A glutamate on a β-strand marks the binding site on this CENP-V/GFA domain-containing protein from Pseudomonadota. It offers both its charge and its backbone to a 125-residue nanobody, which approaches mainly through its CDR3 loop.

The target sequence is: MPVKWVAHCHCTRCRRAHGAAFVTWVGMEEARVGIEDPEGALRWHVAVGGGQRGFCSHCGSPMLFKGERWPGELHIARALFTDALEQLPQAHAYYDTHVDWFEVGDALPKKPAPEA

The starting binder is: QVQLQESGGGLVQAGGSLRLSCTTSGFTSDNYRISWFRQAPGEEREFVGAIEASDGSTDYADSVKGRFTISRDNAKNTFYLQMNSLKTEDTAVYYCAAFEYLGKHRGIRIFTVYWGQGTQVTVSS

All structures here are computed, and effects on binding are estimated from them rather than measured. Numbering is sequential along each chain, not by antibody convention. Each step alters the running best, initially the starting binder, and only improvements carry forward.

Under Tyr101Trp/Gly103Glu/Arg109Phe, predicted affinity for the target holds about steady. Binder position 109 gives up its salt bridge to target Glu36 but keeps their backbone hydrogen bond, and the new ring lies against Glu36 and Pro38. The binder's Glu103 reaches target Leu80, while its Trp101 only grazes the surface. Added packing may offset the lost charge pair.

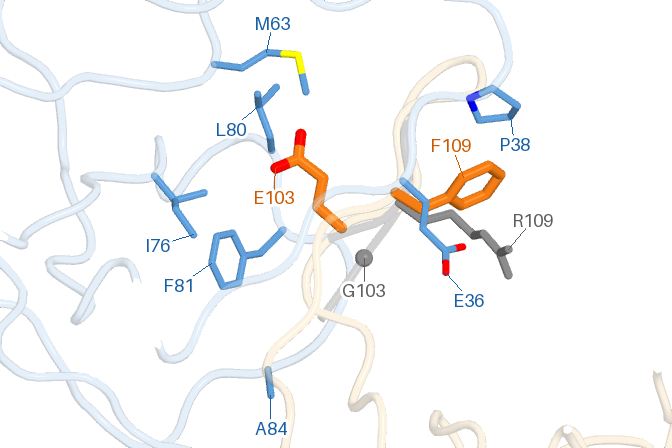
Arg109Phe and Gly103Glu, with old side chains gray, new ones orange, and target residues, including Glu36, Pro38 and Leu80, blue. These views use one predicted model apiece and draw its polar contacts as dashes; the text follows the consensus of the predictions, so the two can differ.

The Arg33Pro/Tyr101Phe/Arg109Leu variant's modelled affinity is lower than that of the running best. Both binder arginines formed salt bridges with target Glu36. Of the replacements, Leu109 keeps the backbone bond, Pro33 makes no lasting contact, and Phe101 merely brushes target Thr82. Leaving the carboxylate without either positive partner is a plausible cost.

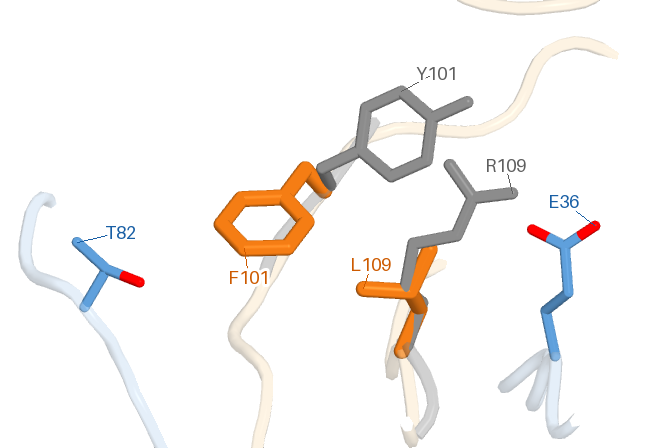
Arg109Leu and Tyr101Phe with target Glu36 and Thr82.

In the prediction, Leu102Tyr/Val113Trp/Tyr114Leu renders the binder less sticky toward the target. The new tyrosine spreads over target Pro2, Val3, Met28 and Leu85, and the tryptophan covers Ala31 through Gly34. However, binder positions 113 and 114 lose their hydrogen bonds to the backbone of target Arg32 and Met1. Covering more surface apparently does not ensure a better fit.

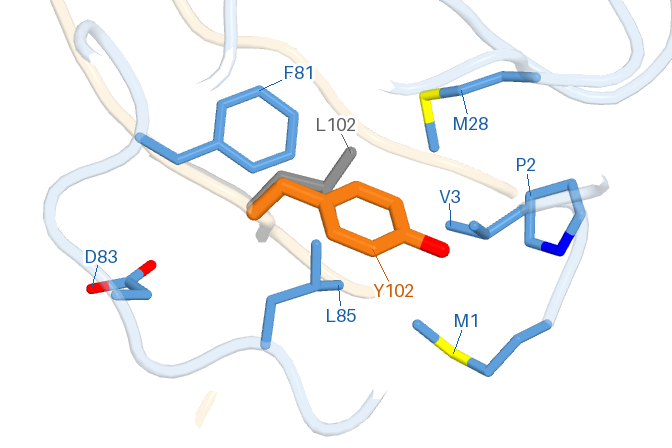
Leu102Tyr among target Met1, Pro2, Val3, Met28 and Leu85.

Under Ile108His, computed affinity falls sharply. The isoleucine sat in a hydrophobic patch formed by target Ala41, Leu42 and Met63, and with histidine the binder cannot be placed reliably. This single change suggests that a flat, polar ring is a poor substitute for branched hydrocarbon here.

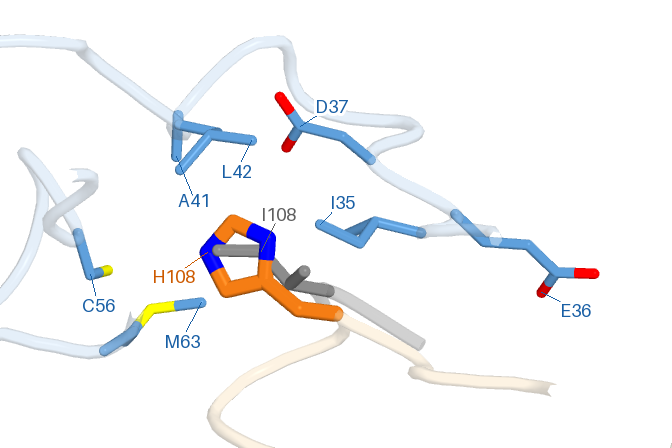
Ile108His with target Ala41, Leu42, Cys56 and Met63.

The Lys104Glu/Val113Pro variant's predicted affinity is higher, and it becomes the running best. Binder position 113 loses its backbone bond to target Arg32, position 104 remains peripheral, and the binder's His105 gains a hydrogen bond to target Ser61. Proline may help by restricting the loop's flexibility, but neither change is tested alone.

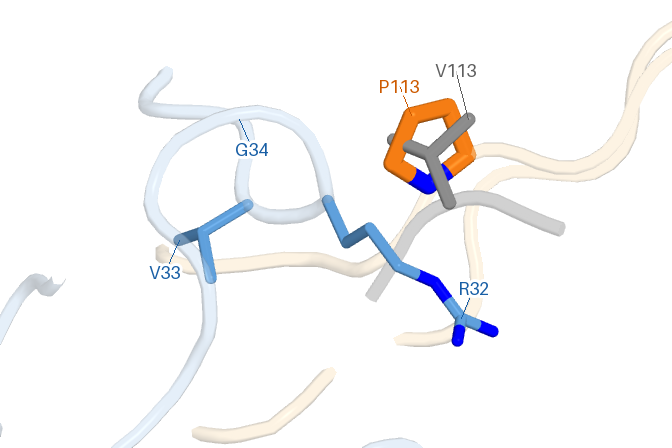
Val113Pro beside target Arg32, Val33 and Gly34.

As modelled, His105Phe makes the binder less sticky. Either ring rests on target Cys56, Cys59, Ser61 and Met63, but phenylalanine cannot form the hydrogen bond to Ser61. This corner of the site seems to prefer the smaller, polar ring.

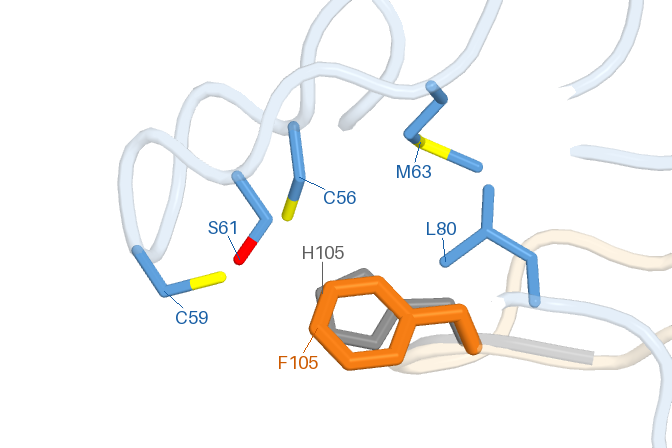
His105Phe against target Cys56, Cys59, Ser61 and Met63.

With Arg109Trp/Phe111Pro, expected affinity drops steeply. The original residues paired backbone to backbone with target Glu36 and Gly34, and the variant has no dependable bound arrangement. Proline lacks the amide hydrogen used in strand pairing, which makes it a likely culprit, although the bulky tryptophan may contribute.

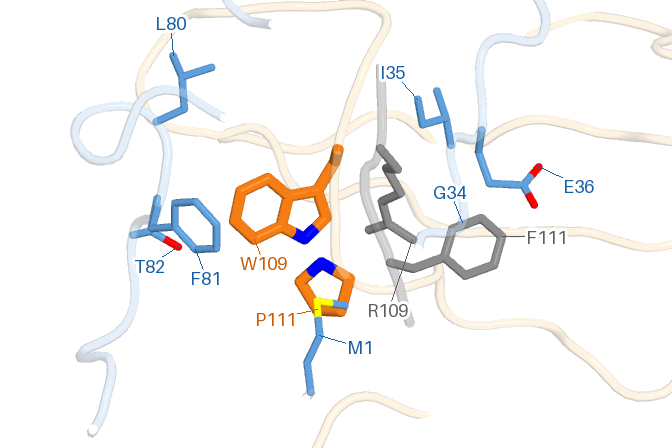
Arg109Trp and Phe111Pro with target Gly34, Ile35 and Glu36.

The Ile108Val/Ile110His variant's computed affinity is far below that of the running best. Binder Ile108 filled the patch around target Leu42, and binder Ile110 leaned on target Ile76. Shortening one and making the other polar leaves the binding mode uncertain, perhaps because two hydrophobic supports weaken together.

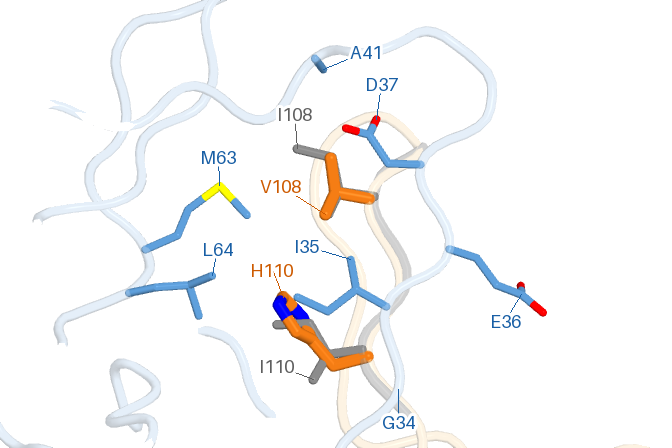
Ile108Val and Ile110His near target Ile35, Ala41, Met63 and Leu64.

Gly103Val is predicted to render the binder stickier, and it is carried forward. Where glycine scarcely met the target, valine settles against Leu80 and Phe81. The binder's Ile110 also gains target Leu64, although its His105 loses contact with target Ser61. A compact nonpolar side chain appears to fill space that was left vacant.

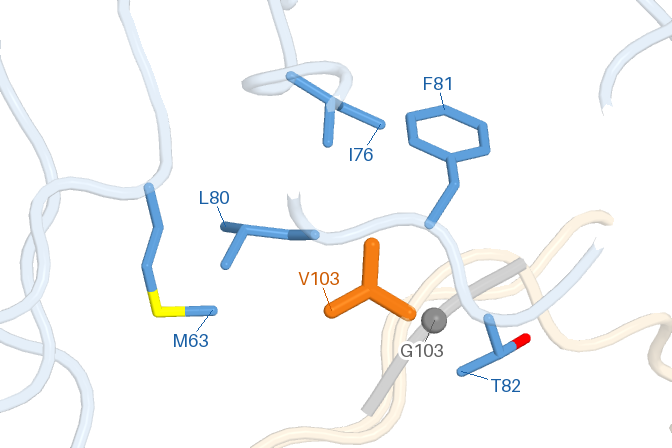
Gly103Val beside target Leu80, Phe81 and Thr82.

Under Glu100Asp/Val103Leu/Thr112His, modelled affinity goes down. The leucine retains target Leu80 but not Phe81, and binder Leu102 loses a backbone hydrogen bond to target Thr82. The histidine adds a bond to the backbone of target Arg32, evidently without compensating, while the aspartate stays marginal.

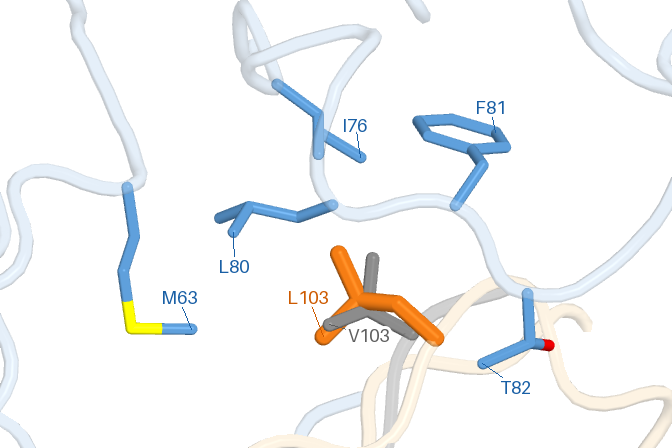
Val103Leu with target Leu80, Phe81 and Thr82.

The Glu100Trp/Val103Pro/Pro113Glu variant's predicted affinity is much lower than that of the running best. The new proline still meets target Leu80 and Phe81, the tryptophan rests on Met1, and the glutamate skims Arg32. Yet binder Leu102 loses its backbone bonding to target Thr82, so proline may preserve the packing while distorting the adjacent main chain.

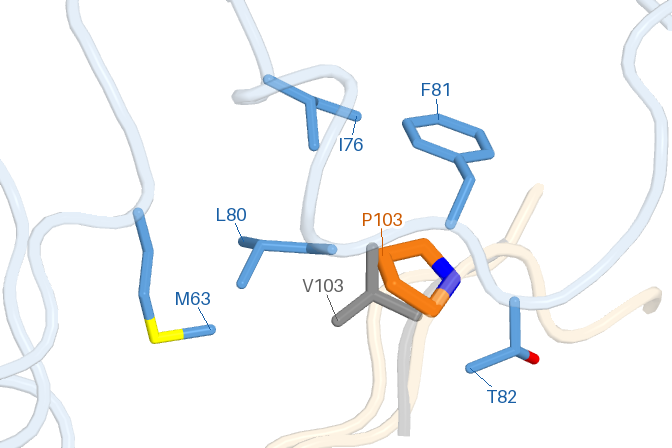
Val103Pro near target Leu80, Phe81 and Thr82.

In the model, Arg33Glu/Val103Phe/Glu104Ser leaves the binder far less sticky. Reversing the charge at binder position 33 removes the salt bridge to target Glu36. The phenylalanine contacts target Met63, Ile76 and Leu80 but misses Phe81, and the serine has no steady partner. Both the lost charge pair and the added bulk could be responsible.

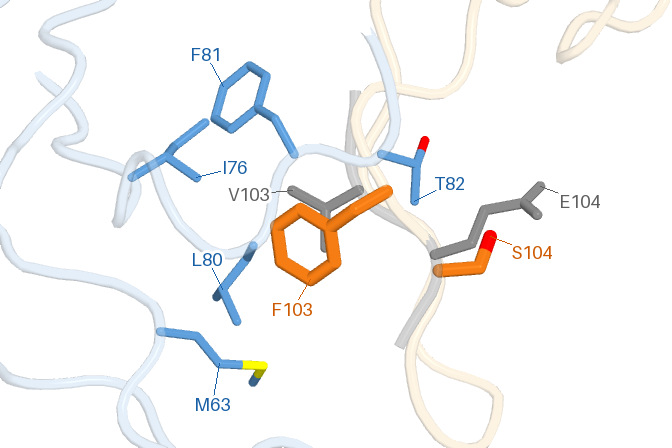
Val103Phe and Glu104Ser with target Met63, Ile76, Leu80 and Thr82.

Under Arg106Phe/Ile108Asp/Arg109Leu, computed affinity plunges, and no trustworthy complex emerges. The replaced residues had engaged the target's Cys56 and Cys59, its hydrophobic patch, and the Glu36 backbone. Burying aspartate in that patch should be costly, since a carboxylate must shed its water, but the three effects cannot be separated.

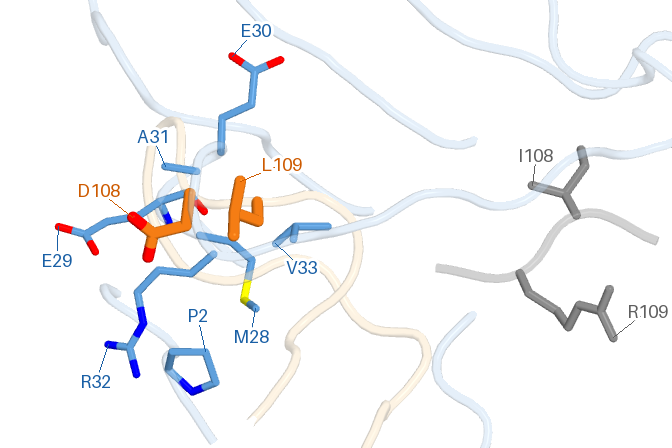
Ile108Asp and Arg109Leu, with the variant laid onto the earlier design's pose, and target Pro2 and Met28 through Val33.

The Ala53Val/Phe99Ala/Glu104Lys variant's expected affinity exceeds that of the running best, and all three changes are kept. Binder positions 53 and 99 make no stable target contact before or after. The restored Lys104 gains a backbone hydrogen bond to target Thr82 as binder Leu102 loses one, and the binder's Asn31 now lies against target Asp83. These small shifts do not clearly explain the gain.

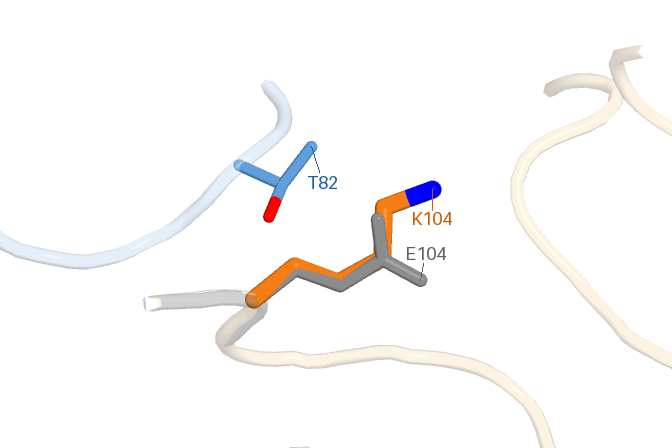
Glu104Lys beside target Thr82.

By prediction, Ile108Glu/Phe111Ser renders the binder much less sticky. The glutamate abandons the hydrophobic patch and sits next to target Asp37, bringing like charges together. The serine preserves the backbone bond to target Gly34 but loses the ring's packing along Gly34, Ile35 and Glu36. Strand pairing seems to need nonpolar support.

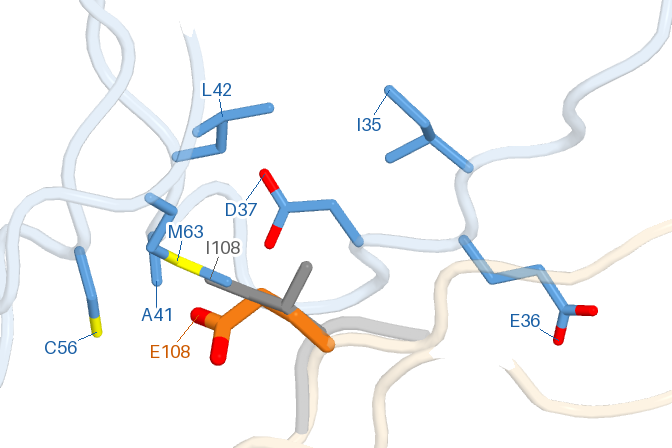
Ile108Glu with target Asp37, Ala41, Leu42 and Met63.

With Val103Gly/Gly107Glu/Thr112Ala, modelled affinity goes down markedly. Removing the valine loosens contact with target Leu80 and Phe81, and the new glutamate approaches target Glu39, where repulsion is likely. The alanine still touches target Pro2, but binder Ser29 and Asn31 lose contacts with target Asp83.

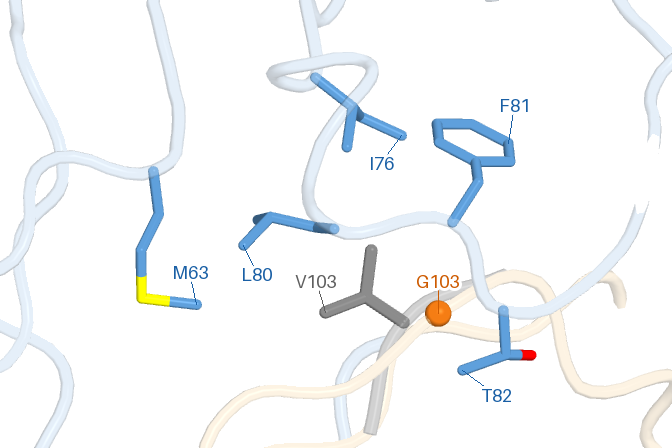
Val103Gly near target Leu80, Phe81 and Thr82.

The Asn31Gln/Arg33Lys variant's predicted affinity is about the same as that of the running best, which stays in place. Lysine maintains the salt bridge to target Glu36, suggesting that positive charge is the main requirement. Glutamine lacks the asparagine's hydrogen bond to target Asp83 but rests against both Thr82 and Asp83.

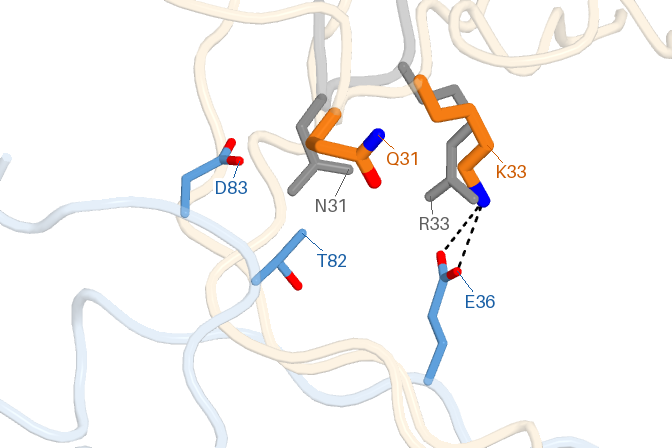
Asn31Gln and Arg33Lys with target Glu36, Thr82 and Asp83.

As computed, Arg33His/Phe111Tyr/Tyr114Leu makes the binder far less sticky. Histidine, shorter and mostly neutral, forms no salt bridge with target Glu36. The new tyrosine reproduces the phenylalanine's contacts, and the leucine gives up only glancing contact with target Met1 and Pro2. The missing charge pair is the most visible explanation, though it is not isolated.

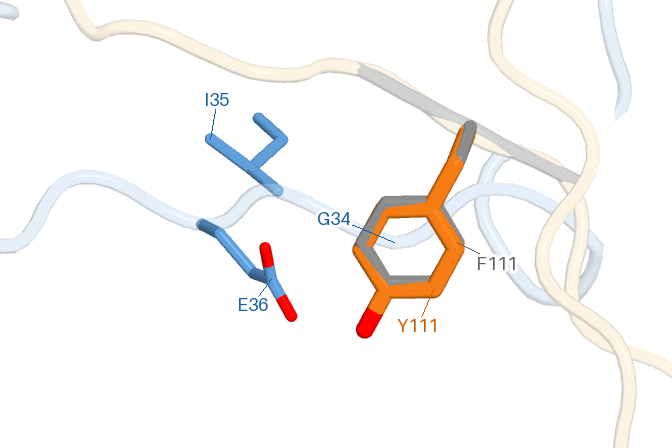
Phe111Tyr along target Gly34, Ile35 and Glu36.

The best design overall differs from the start by Ala53Val/Phe99Ala/Gly103Val/Val113Pro. It is predicted to bind far better, through a confidently modelled interface.

Its sequence is: QVQLQESGGGLVQAGGSLRLSCTTSGFTSDNYRISWFRQAPGEEREFVGAIEVSDGSTDYADSVKGRFTISRDNAKNTFYLQMNSLKTEDTAVYYCAAAEYLVKHRGIRIFTPYWGQGTQVTVSS

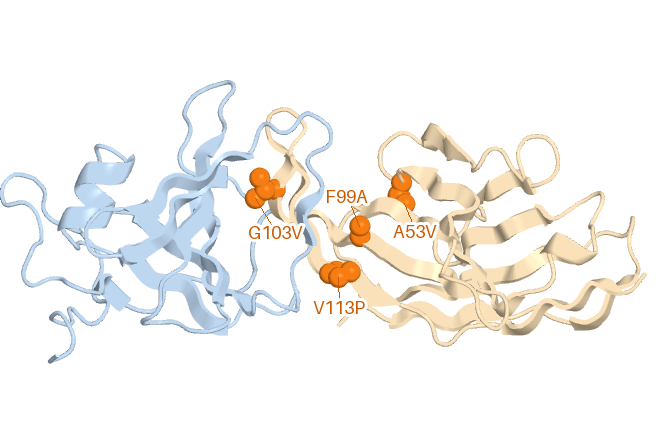
The final complex, with the target pale blue, the binder pale orange, and side chains that differ from the start as orange spheres.

The predictions favor a binder whose CDR3 pairs with the target's backbone, through positions 109 and 111 at target Glu36 and Gly34, and through position 102 at target Thr82. Nonpolar side chains support this pairing: binder Ile108 in the target's Ala41, Leu42 and Met63 patch, Ile110 beside target Leu64, Phe111 along the strand, and a compact Val103 on target Leu80 and Phe81. Histidine is preferred to phenylalanine at binder position 105, and proline is accommodated at 113. In CDR1, the favored designs offer arginine or lysine at 33 to target Glu36, and polar residues at 29 and 31 to target Asp83.

The predictions disfavor polar or charged residues at binder position 108. On the less direct evidence of combined changes, they also argue against losing the positive charge at 33, putting proline at 103 or 111, and bringing acidic side chains near target Asp37 and Glu39.